The surface covered by the binder was a stretch of helices and flanking loops, rich in aromatic side chains and bordered by charged ones, on a UBC core domain-containing protein from Eubacteriales. The 92-residue minibinder met it mainly through helix 1, helix 4 and the long loop preceding helix 4. All structures and mutational effects described here were computed, and none was measured experimentally.

Target sequence: MARKFLKPRALTLTQQEMNLKKTYGELIKSCLISKGELKCIMHLQPSLESQIYTIKITYKYTDKFPKVWLLFPNLEKVKGKYPHHKYEFDSMGHPRLCVYFPGYREWNPTMDIALSFVPWIITWLNTYEYWIITGKWSYDESPRAISRKDL

Starting binder sequence: SVKERAKSRLAIYYQAAKTPEERQRLVEVMQEFDPDFDADEFRREVALVERGEIDDGALQAPPGFKLEDERTFEIFLRRFAETIEVLQRQLQ

Predicted starting complex, target first:
């Protein structure tokens, strides 16, 4: 009989780095830890018909959740508007993607970025491509997610 | 690890699907990719995650992601199958 711990242990930054490298291999362009922060740049192709995206994941051991930035390509607009399901642009014009709702702490440090957060990024990218074609977004999105600064 | 990636993606779409028939079609795509895939165990695990009875990040879906209608489901099912094909290339 197997049972789950009520409070499983957080993964270390080193464990997260190792898991990303092991899971994604050559898709990872760089993945390293410096000054208490994991930075992972990788290529993702959501489906065979998709373009290749370059994304950056950042995660500090003091953070409750990782962040993801779209480095390439630039986001497209539909009817002159970007998708609402992003946060701010950084100083280099890279948007931060809203891949979860932090109000329920849906991601937590016991979760493996490689097998949870990265699949959520891929889901966001598939939804984005579907939205370009149809104008329909397949997430329920809180209006507050658009205005949040800390995510 | 390729099988783990496929399973995590399956879990997301499975939980977003509206009907048991749609969920079964997703499982069938996974079974074509991995003939050893234990669908009954997967269903039990996902049910526990959905009820909040266990924490398994590899099986959790992003909140609010839903495949609300048949046309939306069909498009994401096709893209899931394409993702499985991409992952299979990494086994070569």
């Amino acid at each position: 009989m197997a049972r789950k711990f009520l409070k499983p242990r957080a993964l270390t930054l080193t464990q997260q780095e190792m898991n990303l490298k092991k899971t994604y291999g050559e898709l990872i362009k760089s993945c390293l830890i410096s000054k208490g922060e994991l930075k992972c740049i990788m290529h993702l192709q959501p489906s065979l018909e998709s373009q290749i995206y370059t994304i950056k994941i950042t995660y500090k051991y003091t953070d409750k959740f990782p962040k993801v930035w779209l480095l390439f390509p630039n986001l497209e607009k539909v009817k002159g508007k970007y998708p609402h399901h992003k946060y701010e642009f950084d100083s280099m014009g890279h948007p931060r993607l809203c891949v979860y709702f932090p109000g329920y702490r849906e991601w937590n440090p016991t979760m493996d970025i490689a097998l949870s957060f990265v699949p959520w990024i891929i889901t966001w990218l598939n939804t984005y491509e579907y939205w370009i074609i149809t104008g329909k977004w397949s997430y329920d999105e809180s209006p507050r997610a658009i205005s949040r600064k800390d995510l | 690890s390729v099988k783990e990636r496929a399973k995590s993606r399956l879990a997301i779409y499975y939980q977003a699907a509206k009907t048991p028939e749609e969920r079964q079609r997703l499982v069938e795509v996974m079974q074509e990719f991995d003939p050893d895939f234990d669908a009954d165990e997967f269903r039990r695990e996902v049910a526990l995650v959905e009820r909040g009875e266990i924490d398994d990040g590899a099986l959790q879906a992003p909140p609010g992601f839903k495949l609300e209608d048949e046309r939306t489901f069909e498009i994401f099912l096709r893209r899931f199958a394409e993702t499985i094909e991409v992952l299979q290339r990494q086994l070569q």

The first mutant, E68D + F76I, ranked far worse than the starting design and was dropped. Loop residue Glu68 had made no persistent target contact, whereas Phe76 on helix 4 had rested against the target's Asn126, Thr127 and Tyr130. Losing this ring was the likelier cause, but the mutations were not separated and the mutant could not be placed reliably on the target.

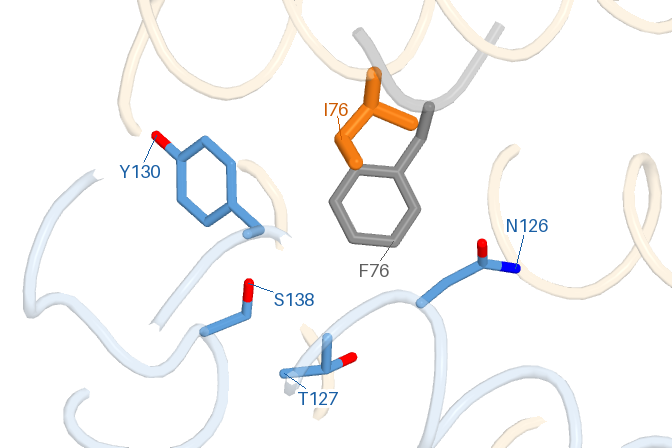
F76I is shown with the old side chain in gray, the new one in orange, and target residues Asn126, Thr127, Tyr130 and Ser138 in blue. Here and below, any dashes link polar atoms that lie close in one sampled model; the discussion ignores those that don't recur across predictions.

P63Y was predicted to strengthen binding and became the running best. The loop proline had touched only the target's Glu106. Tyrosine also reached target residues Phe101, Tyr104 and Pro143, and its backbone hydrogen-bonded to Glu106. The larger ring probably covered an aromatic patch beyond the reach of proline.

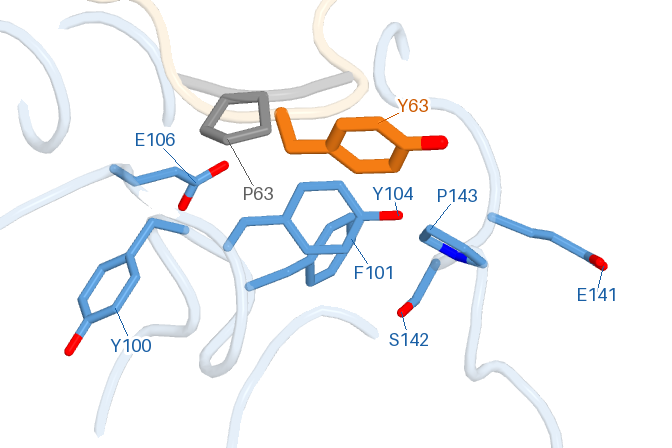
P63Y is shown with target residues Phe101, Tyr104, Glu106 and Pro143.

R71E + I75F, on helix 4, gave a predicted gain and was carried forward. Arg71 had lacked a stable partner, while glutamate formed a salt bridge with the target's Lys136. Phe75 lay against the target's Tyr130, as isoleucine had. Elsewhere, binder Phe76 gained contact with target Ser138, and binder Tyr63 parted from target Glu106. Either charge complementarity or the broader ring could have contributed.

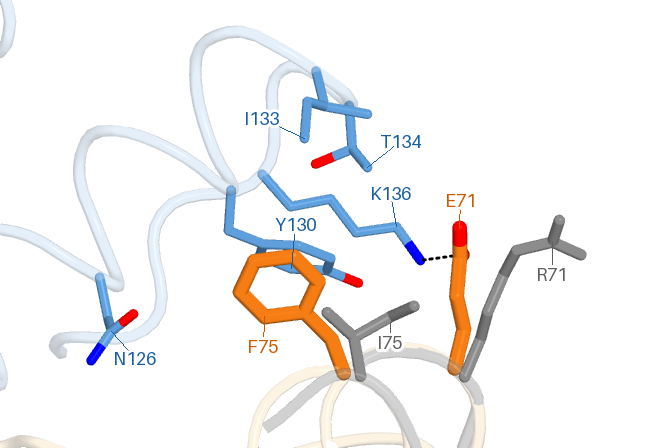
R71E + I75F is shown with target residues Tyr130 and Lys136.

R5I + R9L, on helix 1, ranked better and became the running best. Both positions kept their target partners: Thr23 and Tyr24 for Ile5, and Pro119 and Ile122 for Leu9. The binder's Tyr13 also gained contact with the target's Thr123. Aliphatic side chains plausibly suited this largely nonpolar surface better than charged arginines, although neither mutation was assessed alone.

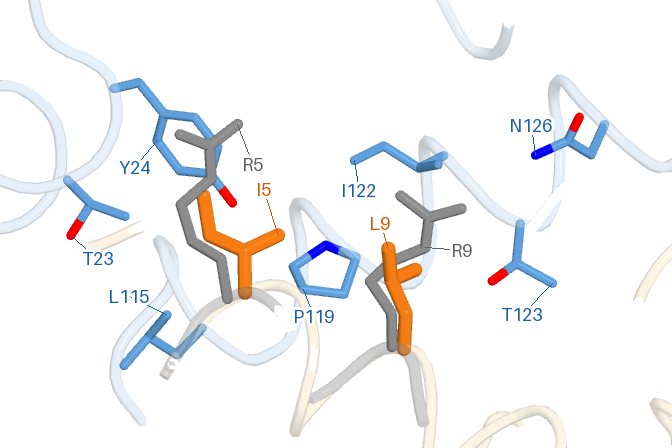
R5I + R9L is shown with target residues Thr23, Tyr24, Pro119 and Ile122.

E4W + E82K left predicted binding essentially unchanged and was not kept. Tryptophan on helix 1 touched the target's Leu115, just as glutamate had. On helix 4, Lys82 turned a like-charge approach to the target's Glu49 into a salt bridge. The binder's Lys66, however, lost its bridge to target Asp140, possibly offsetting any benefit.

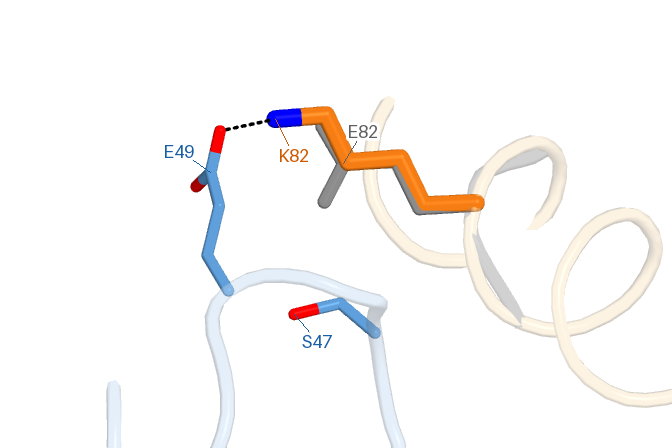
E82K is shown with target residues Ser47 and Glu49.

With E50D, on helix 3, the ranking hardly moved and the running best stood. Glutamate had only grazed the target's Arg105, whereas aspartate formed a salt bridge with it. Such pairs can yield little because both charges must shed water to meet.

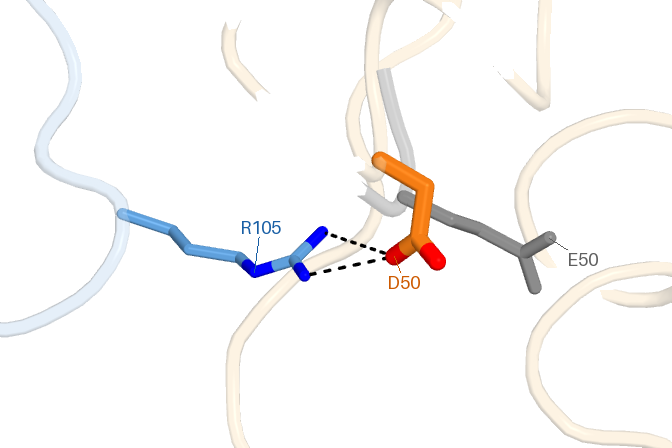
E50D is shown with the target's Arg105.

The loop mutant Y63W + F65E ranked about level and was set aside. Trp63 kept the target's Phe101 and exchanged Tyr104 for Val99, Tyr100, Thr123 and Tyr139. Phe65 had touched target residues Thr123, Ser138 and Tyr139, of which glutamate retained only Tyr139. The loop also lost its backbone hydrogen bonds to the target's Ser138 and Asp140 and gained one to Phe101, suggesting a different but comparable fit.

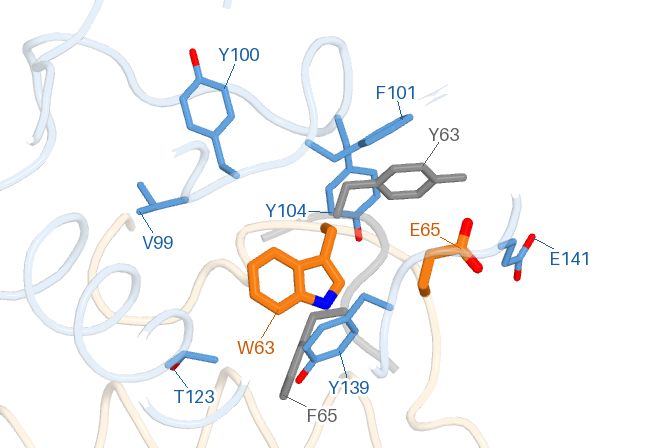
Y63W + F65E is shown with target residues Val99, Phe101, Tyr104, Thr123 and Tyr139.

Q60N produced neither a predicted gain nor a loss and was not adopted. The shorter loop amide hydrogen-bonded to the target backbone at Glu106 instead of Arg105, while its own backbone still bonded to the target's Trp120. One hydrogen bond apparently substituted for another.

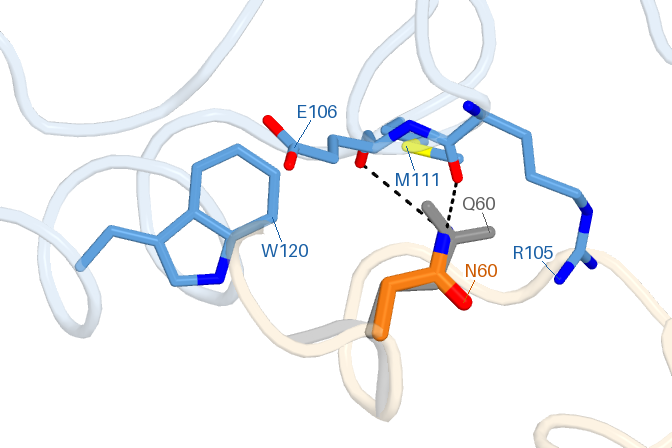
Q60N is shown with target residues Arg105, Glu106 and Trp120.

G64M + F75I ranked alongside the running best without replacing it. In the loop, methionine preserved glycine's backbone bond to the target's Asp140 and added packing against Phe101, Tyr104, Tyr139 and Asp140. Ile75 still met the target's Tyr130. The added packing may have been cancelled out as binder Tyr63 lost target Phe101 and binder Lys66 lost its salt bridge.

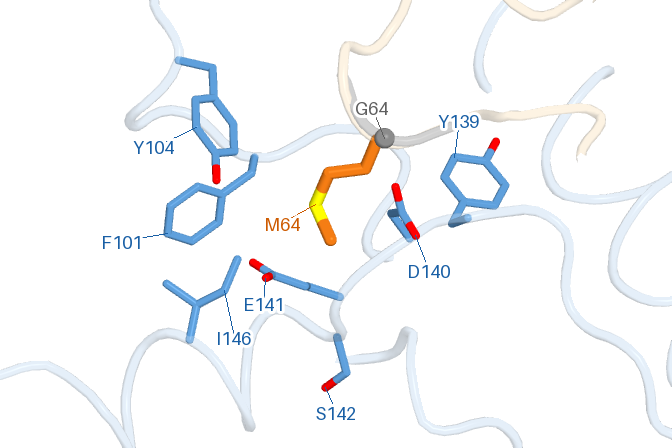
G64M is shown with target residues Phe101, Tyr104, Tyr139 and Asp140.

K66N was predicted to be neutral and was not retained. Asparagine replaced the loop's salt bridge to the target's Asp140 with a hydrogen bond and kept the backbone pairing with target Ser138. A positive charge therefore seemed dispensable here.

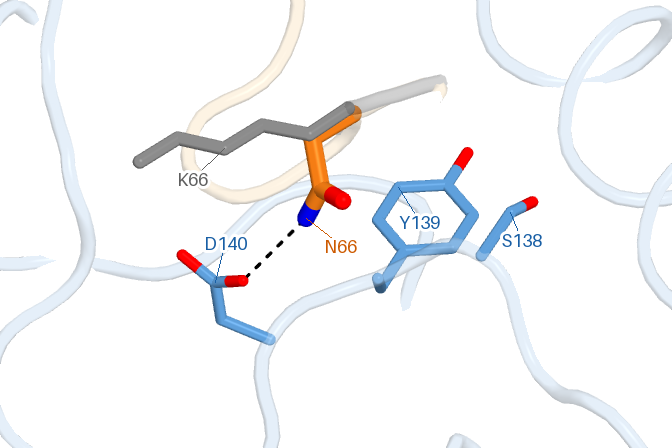
K66N is shown with target residues Ser138 and Asp140.

D55G made no appreciable difference to the ranking, so aspartate stayed. Glycine removed a salt bridge between the loop and the target's Arg105 and found no lasting contact of its own. Either the bridge contributed little, or a new contact between binder Gln60 and target Met111 compensated.

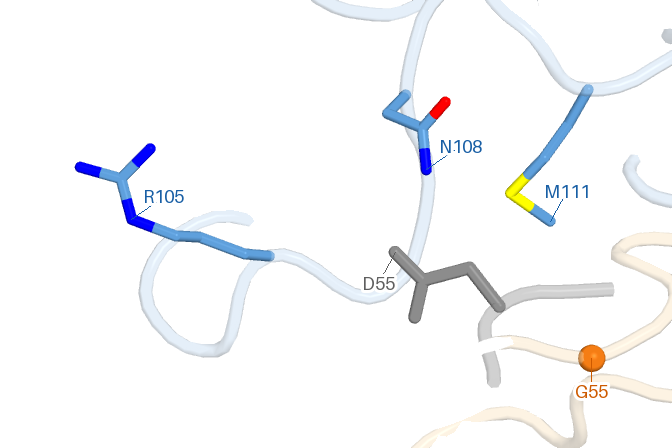
D55G is shown with target residues Arg105, Asn108 and Met111.

For K66Q + R79N, predicted binding was about the same, and the running best remained. The salt bridges to the target's Asp140 and Glu129 both disappeared. Gln66 kept its backbone bond to target Ser138, and Asn79 on helix 4 still touched target Ser47 and hydrogen-bonded to Asn126. These surviving interactions may have mattered more than the charges.

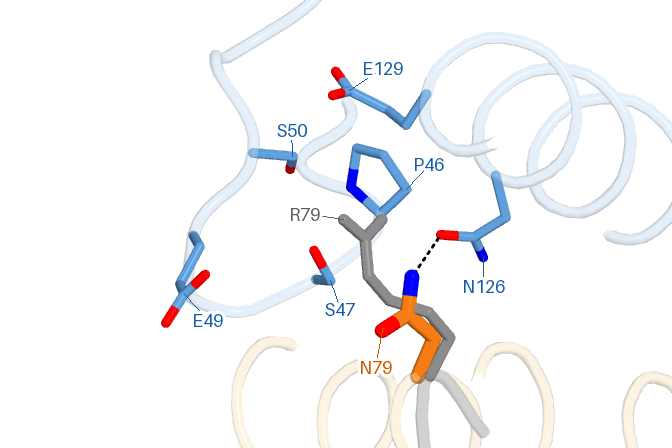
R79N is shown with target residues Ser47, Asn126 and Glu129.

E85D + L91M, near the end of helix 4, ranked no better or worse and was left out. The shorter aspartate nearly lost contact with the target's Leu48, while methionine took over leucine's packing against target Tyr24 and Leu27. Both mutations conserved side-chain chemistry, which probably explained the tolerance.

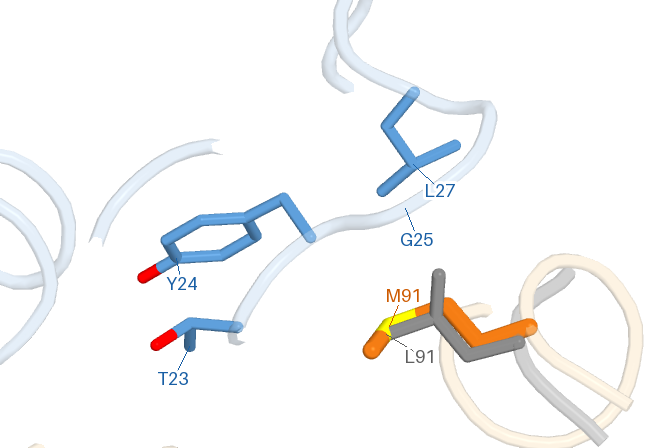
L91M is shown with target residues Tyr24 and Leu27.

F65E + L91I brought no clear predicted change and was not carried forward. Glu65 gave up the target's Thr123 and Ser138 but touched Tyr139 and Asp140, and Ile91 kept leucine's partners. The loop again traded a backbone bond to target Asp140 for one to Phe101, so rearrangement may have absorbed the loss of the ring.

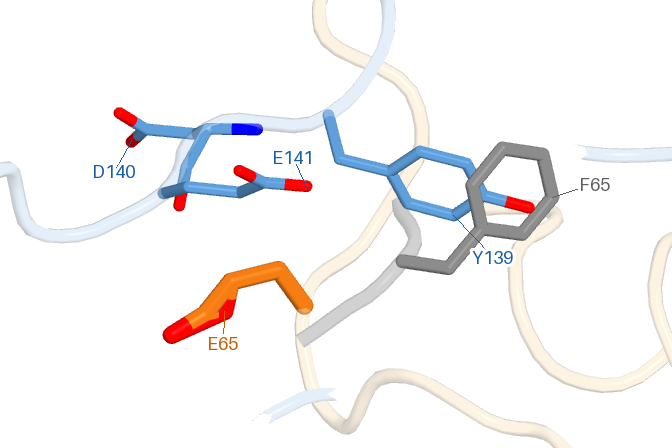
F65E is shown with target residues Tyr139, Asp140 and Glu141, with the old binder superimposed on the new pose.

E4D + Q90A roughly matched the running best in rank and did not displace it. Asp4 still touched the target's Leu115. On helix 4, Ala90 remained against target Leu27 but lacked glutamine's hydrogen bond to Gln45, which suggested that this bond was not essential.

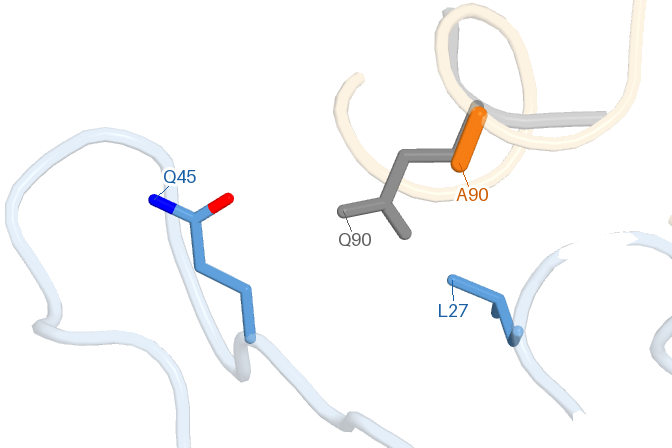
Q90A is shown with target residues Leu27 and Gln45.

D69Q + F75I was predicted neither to strengthen nor to weaken binding and was not kept. In the loop, Gln69 replaced a salt bridge to the target's Lys136 with a hydrogen bond, and Ile75 stayed against target Tyr130. Isoleucine had now been tolerated twice, hinting that the earlier gain owed more to Glu71 than to Phe75, although each reversion came with another mutation.

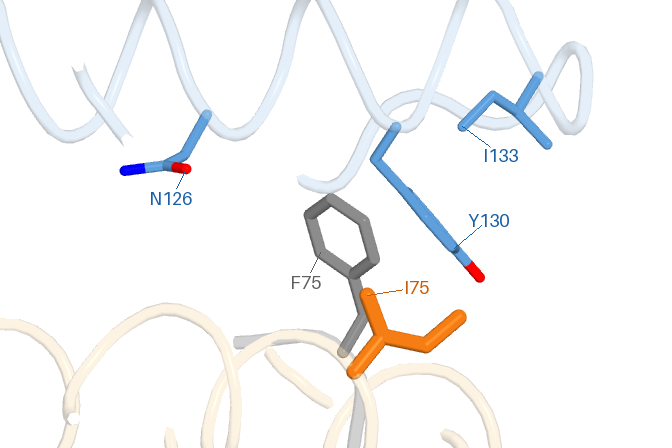
F75I is shown with target residues Asn126, Tyr130 and Ile133.

The best design overall carried R5I + R9L + P63Y + R71E + I75F. It ranked far better than the start, and its interface was predicted with confidence.

Final binder sequence: SVKEIAKSLLAIYYQAAKTPEERQRLVEVMQEFDPDFDADEFRREVALVERGEIDDGALQAPYGFKLEDEETFEFFLRRFAETIEVLQRQLQ

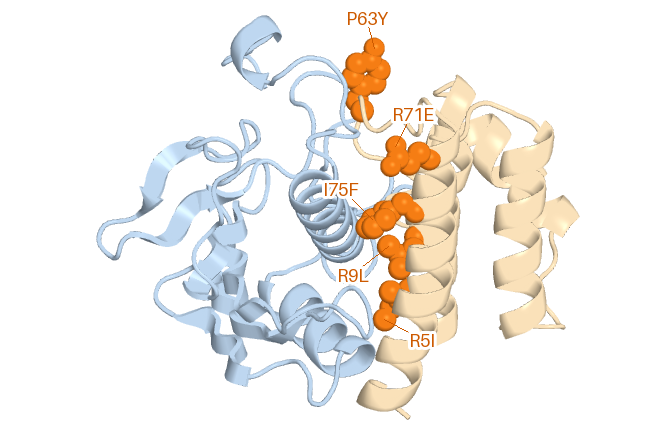
The whole final complex is shown with the target in pale blue, the binder in pale orange, and the side chains that differ from the start as orange spheres.

Taken together, the predictions favored aliphatic side chains at binder positions 5 and 9, facing the target's Tyr24, Pro119 and Ile122, and an aromatic ring at position 63 beside the target's Phe101. On helix 4 they favored glutamate at 71, near target Lys136, together with a hydrophobic residue at 75 and phenylalanine at 76 against target Tyr130. Salt bridges at binder positions 50, 55, 66, 69, 79 and 82 came or went with little predicted effect, though several were altered only in double mutants. The change to avoid was E68D + F76I, most probably because it removed the ring lying across the target's Asn126, Thr127 and Tyr130.